# Fitting a nanobody to ribosomal protein uS15

A helix next to a loop poses a mixed chemical problem. Nonpolar faces need a close-fitting cover, while polar groups that lose their water need new partners. The site here, on the bacterial small ribosomal subunit protein uS15, combines helical surface with a polar loop, and the binder is a 117-residue nanobody.

The target sequence: MLTQKAKEKVIEQHKIHETDSGSSEVQVALLSEEILRLISHLKKHPKDFSSKRGLLRQVAKRRTLLAYLKHESPKRYVALAKKLGIKAA

The starting nanobody: DVQLVESGGGVVQPGGSLRLSCVASGYDISDLITGWYRQAPGKEREKVAHIFLGGVTGYADSAKGRFTISRDESKNTVYLQMNSLRPEDTAAYYCRAFLGSSGRAYWGQGTLVTVSS

Here is the predicted structure of the unmutated complex.
């Protein structure tokens, strides 16, 4: 789980504008950072099955939110996918 | 799959308040991305507010500071509290749910809000 300070940093880096803390783009970015943290943890602790289940949940949440963004705005979806290095499917 | 029923619309004077309700069935609202949209006559439908998985809320610029989206999981209901209403808020208001497992959006039938002096 990201600290409050780390969450604020991710929000600032991905804002469309200053009040945009709740956007799909920001939330995808926060999920992506947590996913990376869990992947790194699981490389060191491969039998931590609780963290593995957590990783799977976060990946599912991100997939849902990306599908939501694609449905709302294909242009914003493509831009975000490019920024994050995610292949558009 | 997901059924949505809106209520709470009506006629109100400028500066007034209304609380819209949207009762969901078929799925728990905690598993849905929910939101409120509105469409004024002759205009395209626009987002007003949303609640993402995990409860994170967001608002359109036109709604910030005046409208509050919330939910009550025990009643499977999403709310839109609208304060300081203006004539330009006159529209049909729609509840929307997005279900990740289906990849589909579901809409309610809408509730009419009229703000007139």
């Amino acid at each position: 789980m990201l600290t409050q300070k780390a969450k604020e940093k991710v929000i600032e880096q991905h804002k469309i504008h200053e009040t945009d803390s709740g956007s799909s783009e920001v939330q995808v970015a926060l999920l992506s950072e947590e996913i990376l943290r869990l992947i790194s943890h699981l490389k060191k602790h491969p039998k931590d099955f609780s963290s593995k289940r957590g990783l799977l949940r976060q990946v599912a949440k991100r997939r849902t939110l990306l599908a939501y963004l694609k449905h709302e705005s294909p242009k914003r979806y493509v831009a975000l996918a490019k920024k994050l290095g995610i292949k558009a499917a | 799959d997901v059924q949505l029923v809106e209520s709470g619309g009506g006629v109100v004077q400028p500066g007034g308040s209304l609380r819209l309700s949207c009762v969901a069935s078929g799925y728990d609202i905690s598993d849905l991305i929910t939101g409120w949209y509105r469409q004024a006559p002759g205009k395209e439908r626009e987002k007003v507010a949303h609640i993402f998985l995990g409860g994170v809320t967001g608002y359109a610029d036109s709604a910030k500071g005046r409208f509050t989206i919330s939910r009550d999981e025990s009643k499977n209901t999403v709310y839109l509290q609208m304060n300081s209403l203006r004539p330009e808020d006159t529209a049909a208001y729609y509840c929307r749910a997005f279900l990740g497992s289906s990849g589909r959006a579901y809409w309610g039938q809408g509730t009419l809000v009229t703000v007139s002096s």

All structures and binding effects here are model predictions rather than experimental findings. Numbering runs sequentially along each chain, without an antibody numbering scheme.

At the start, the binder's I33, F52 and F98 surround the target's Y68, while its H50 and K64 hydrogen-bond to the target's loop at G22 and T19. Each mutant alters the nanobody and is compared with the parent sequence, meaning the best design so far.

## Y59F

Is Y59F predicted to strengthen or weaken binding? Neither; it stays about the same. This CDR2 position makes no steady contact with the target as tyrosine or phenylalanine, so the hydroxyl seems dispensable. The parent sequence stays.

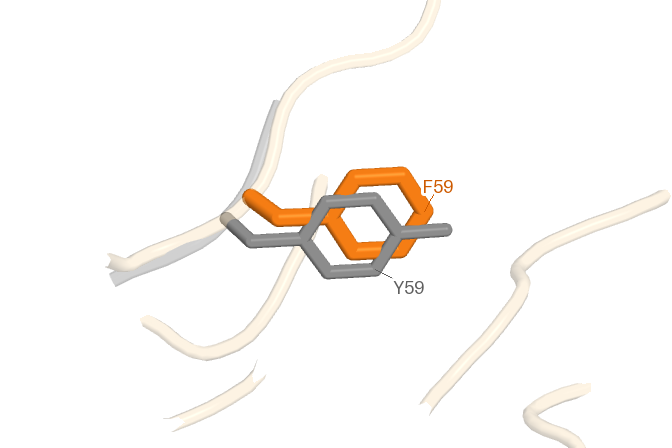
Y59F, with the old side chain gray and the new one orange; target residues, blue in these close-ups, are too distant to appear. Only one of the repeated predictions is pictured each time, with dashes for its possible hydrogen bonds; the description keeps to bonds found in a majority of the models.

## F98D

Does F98D leave predicted binding better or worse? Far worse. In CDR3, F98 rests against the target's A67, Y68 and H71, and with aspartate the model cannot place the binder reliably. A small, charged group is probably a poor substitute for a ring covering this patch.

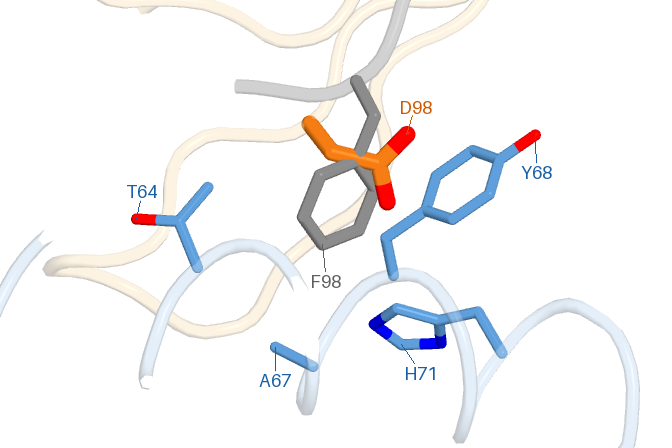
F98D beside the target's T64, A67, Y68 and H71.

## R96P

Could R96P weaken the interaction? Yes, the prediction drops sharply. CDR3's R96 hydrogen-bonds to the target's H71 and forms a salt bridge with its E72, while the mutant has no dependable pose. Proline removes those bonds, but it also restricts the backbone and lacks an amide hydrogen, so it may distort the loop's base.

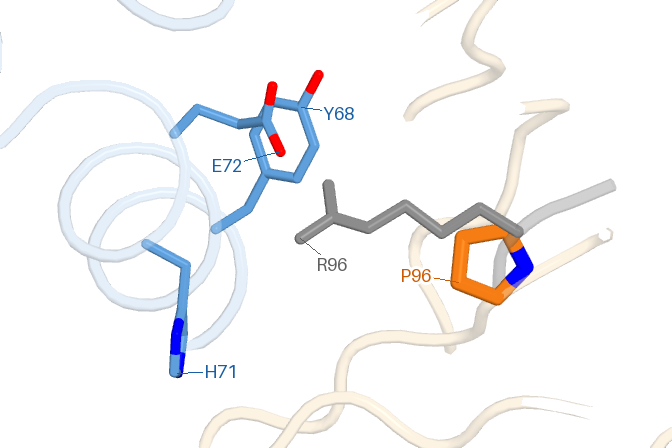
R96P with the target's Y68, H71 and E72.

## G54D

Is G54D expected to strengthen or weaken binding? To strengthen it. Glycine at this CDR2 position has no steady contact, whereas aspartate just grazes the target's K61. Opposite charges may help, though the contact is thin evidence, and the binder's I33 and L53 lose packing against the target's L65 and T64, respectively. G54D joins the parent sequence.

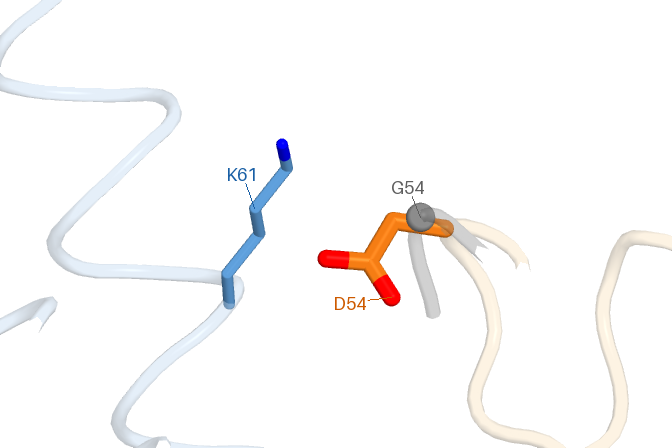
G54D near the target's K61.

## L53R

Is modelled binding better or worse with L53R? It looks about equal. Leucine only brushes the target's T64, and arginine finds no steady partner. Elsewhere, the binder's D54 gains packing and a salt bridge with the target's K61, and its K47 packs against the target's E72. The extra contacts bring no clear advantage, and L53 stays.

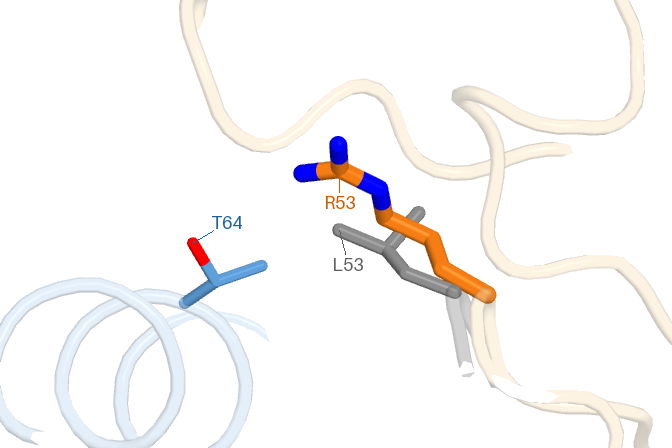
L53R near the target's T64.

## G100A

Could G100A weaken the interaction? Unlikely; it is predicted to strengthen it. In CDR3, glycine's glancing contact with the target's T64 becomes real packing with alanine, whose methyl group plausibly fills a small gap. The binder's framework residue D61 also gains packing and a hydrogen bond with the target's H17. G100A is carried forward.

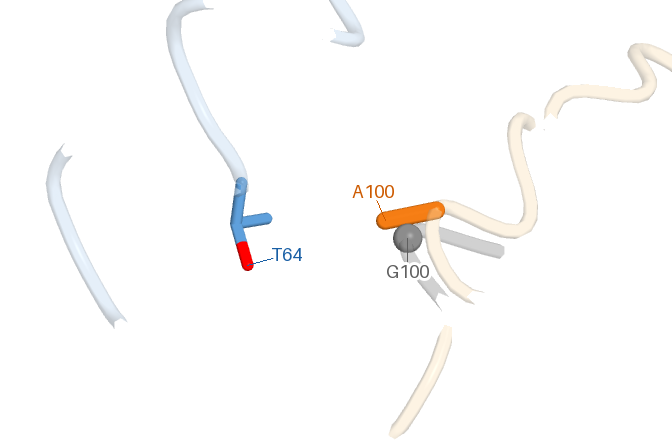
G100A beside the target's T64.

## S102Y

Does S102Y strengthen or weaken predicted binding? Neither, as it changes little. Serine and tyrosine both lack a steady target contact at this CDR3 position, so the added ring apparently has nothing to cover. Serine stays.

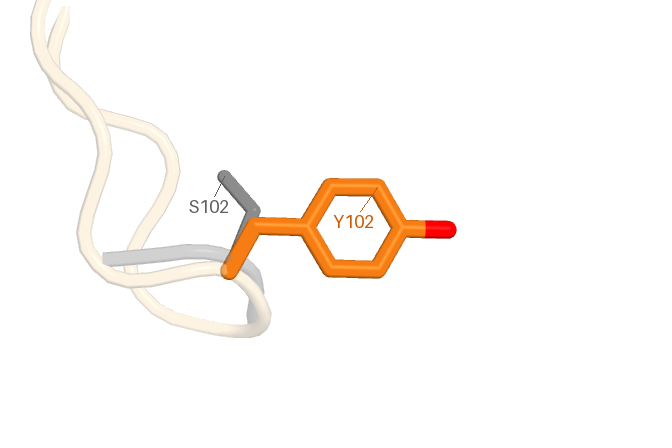
S102Y, with no target residue close enough to be drawn.

## F98I

Should we expect better or worse binding from F98I? Much worse. Phenylalanine's packing on the target's A67, Y68 and H71 gives way to an uncertain binding mode. Isoleucine is nonpolar, so hydrophobicity alone seems insufficient: the patch probably needs the reach and flat face of a ring.

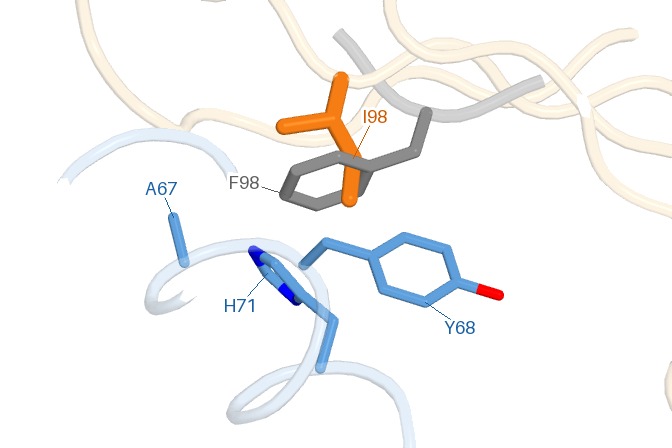
F98I with the target's A67, Y68 and H71.

## G58N

Could G58N weaken the interaction? Yes, and the predicted loss is large. CDR2's G58 lightly touches the target's G22, and with asparagine no convincing complex emerges. Two glycines can approach very closely, so a side chain here may simply have no room.

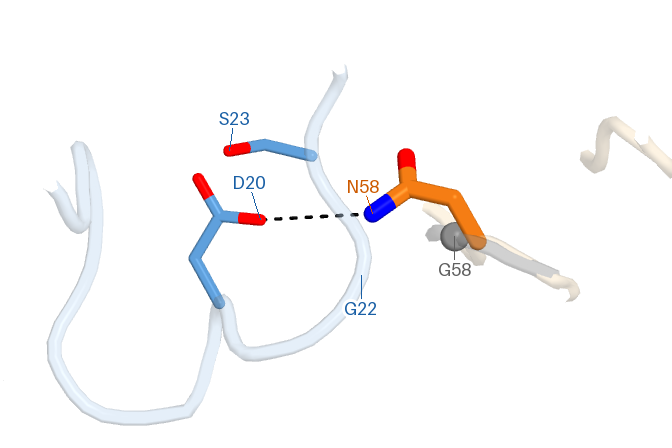
G58N facing the target's D20, G22 and S23.

## L53P + G58N + A100G

Is L53P + G58N + A100G predicted to strengthen or weaken binding? To weaken it greatly. In the parent sequence, L53 grazes the target's T64, A100 packs against it, and G58 skims the target's G22. The mutant cannot be positioned with confidence. G58N causes a large loss alone and could account for this one, leaving the shares of the proline and the lost methyl unknown.

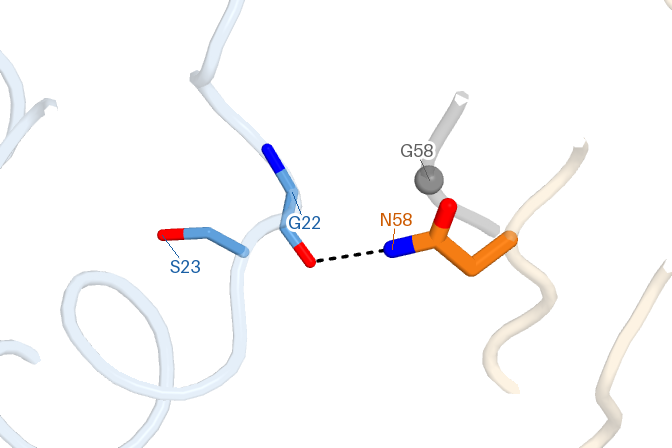
G58N, one of the three mutations, beside the target's G22 and S23.

## H50K + F52H + R96I

Does H50K + F52H + R96I leave computed binding better or worse? Far worse, with no trustworthy pose. The binder's H50 normally hydrogen-bonds to the backbone of the target's G22, and R96 to the target's H71. F52 lies against the target's S23, S24, Q27, L65 and Y68. All three anchors change together, so none can be singled out.

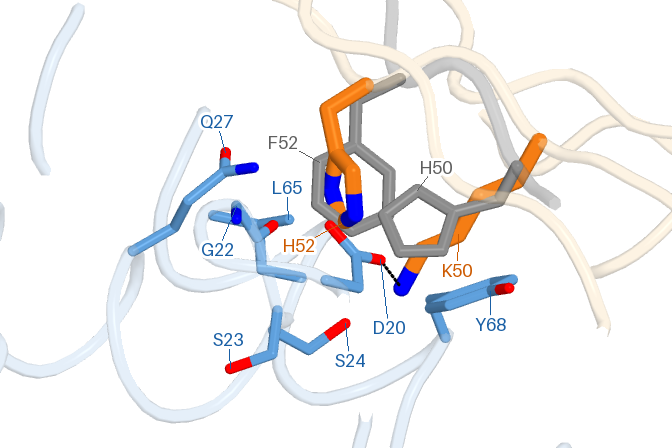
F52H and H50K among the target's G22, S23, S24, Q27, L65 and Y68.

## R96N

Could R96N weaken the interaction? Unlikely; predicted binding stays similar. By now arginine holds only its hydrogen bond to the target's H71, and asparagine makes no steady contact. That bond therefore seems expendable, which suggests that proline's earlier damage came largely through the backbone, although the parent sequence differed then. R96 is retained.

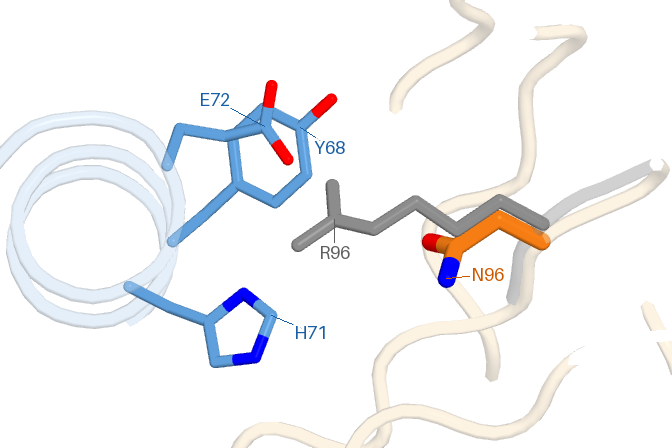
R96N near the target's Y68, H71 and E72.

## F52N

Is F52N expected to strengthen or weaken binding? To weaken it severely. This CDR2 phenylalanine spans from the target's S23, S24 and Q27 across to its L65 and Y68, and without it the model finds no reliable arrangement. A small, polar amide probably cannot fill the space between these two parts of the site.

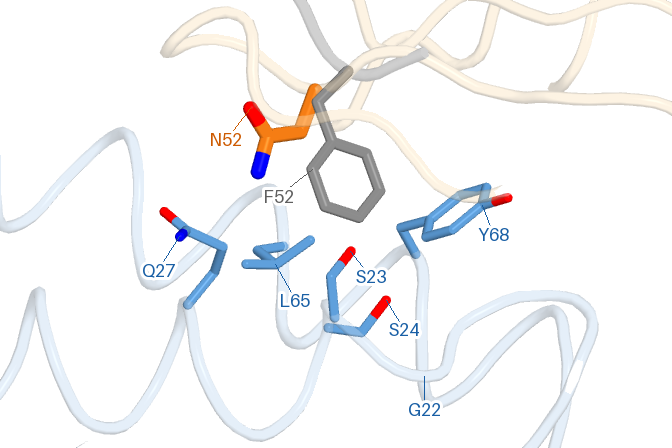
F52N with the target's G22, S23, S24, Q27, L65 and Y68.

## L53I + L99N + G103Y

Is predicted binding better or worse with L53I + L99N + G103Y? Better. Position 53 still just brushes the target's T64, and position 99 has no steady contact before or after. The visible change is in CDR3, where G103 only grazes the target's H71 but Y103 packs against its A67, K70 and H71 and hydrogen-bonds to the H71 backbone.

Tyrosine suits such a spot, offering both a broad face and a polar tip. It is the likeliest contributor, but no mutant isolates it. All three mutations enter the parent sequence.

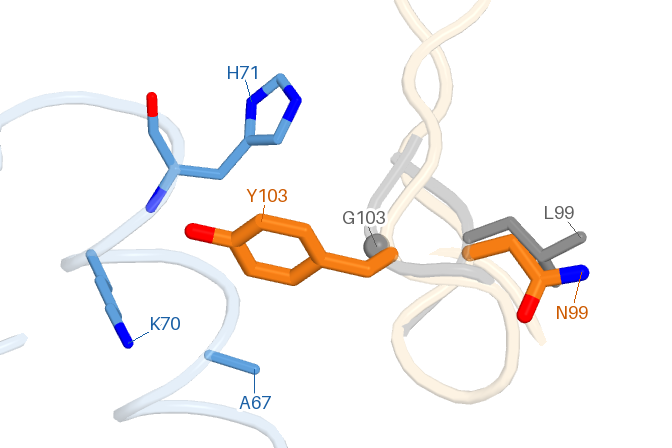
G103Y and L99N, shown with the target's A67, K70 and H71.

## G58L

Could G58L weaken the interaction? Yes, the model predicts a steep loss. Glycine's light touch on the target's G22 is again replaced by an unresolved pose. With polar asparagine and nonpolar leucine faring alike, the likely issue is space, or a backbone shape that only glycine adopts easily.

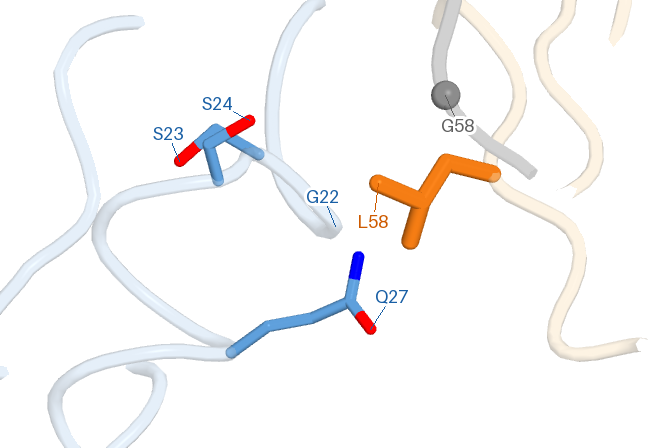
G58L facing the target's G22, S23, S24 and Q27.

## F98W

Does F98W strengthen or weaken modelled binding? It weakens it, though less drastically than F98D or F98I. Tryptophan keeps phenylalanine's packing on the target's A67, Y68 and H71. However, the binder's Y103 loses its contact with the target's K70 and its hydrogen bond to the H71 backbone, and the binder's K47 stops packing on the target's E72. The larger ring may crowd its neighbors, and F98 stays.

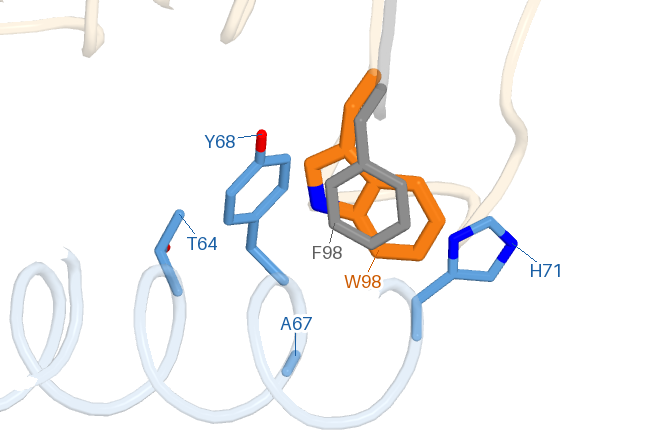
F98W beside the target's T64, A67, Y68 and H71.

## What this target wants from a binder

The best design carries L53I + G54D + L99N + G100A + G103Y. Its predicted binding is far better than that of the starting nanobody, with moderate confidence in the modelled interface.

Its sequence: DVQLVESGGGVVQPGGSLRLSCVASGYDISDLITGWYRQAPGKEREKVAHIFIDGVTGYADSAKGRFTISRDESKNTVYLQMNSLRPEDTAAYYCRAFNASSYRAYWGQGTLVTVSS

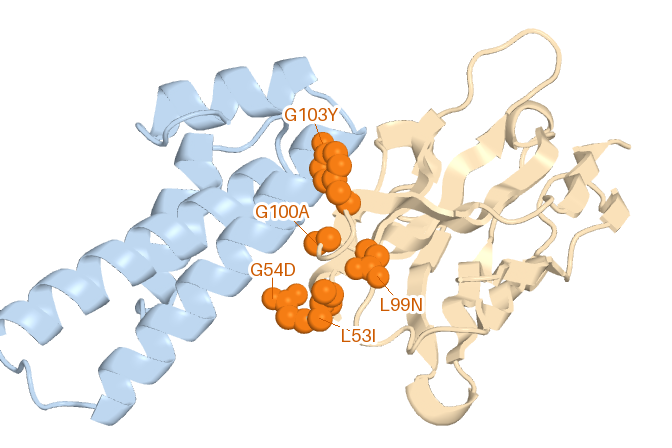
The final complex, with the target pale blue, the binder pale orange and side chains that differ from the start as orange spheres.

The predictions favor an aromatic core, with the binder's F52 and F98 both packing on the target's Y68. Phenylalanine beats every replacement tried at either position. Around that core they favor a small methyl group at binder position 100 against the target's T64, aspartate at 54 near the target's K61, and probably tyrosine at 103 along the target's A67, K70 and H71.

Polar contacts line the edges. The binder's H50, D61 and K64 hold the target's loop at G22, H17 and T19, while its Y37 and K47 engage the target's E72. None of these is tested alone. Binder positions 53, 59 and 102 tolerate the single substitutions tried, and 96 tolerates asparagine.

The predictions argue against replacing glycine at binder position 58, putting proline at 96, removing the ring at 52 or 98, or enlarging the one at 98. Added bulk appears to pay only where the target offers both room and a surface to rest on.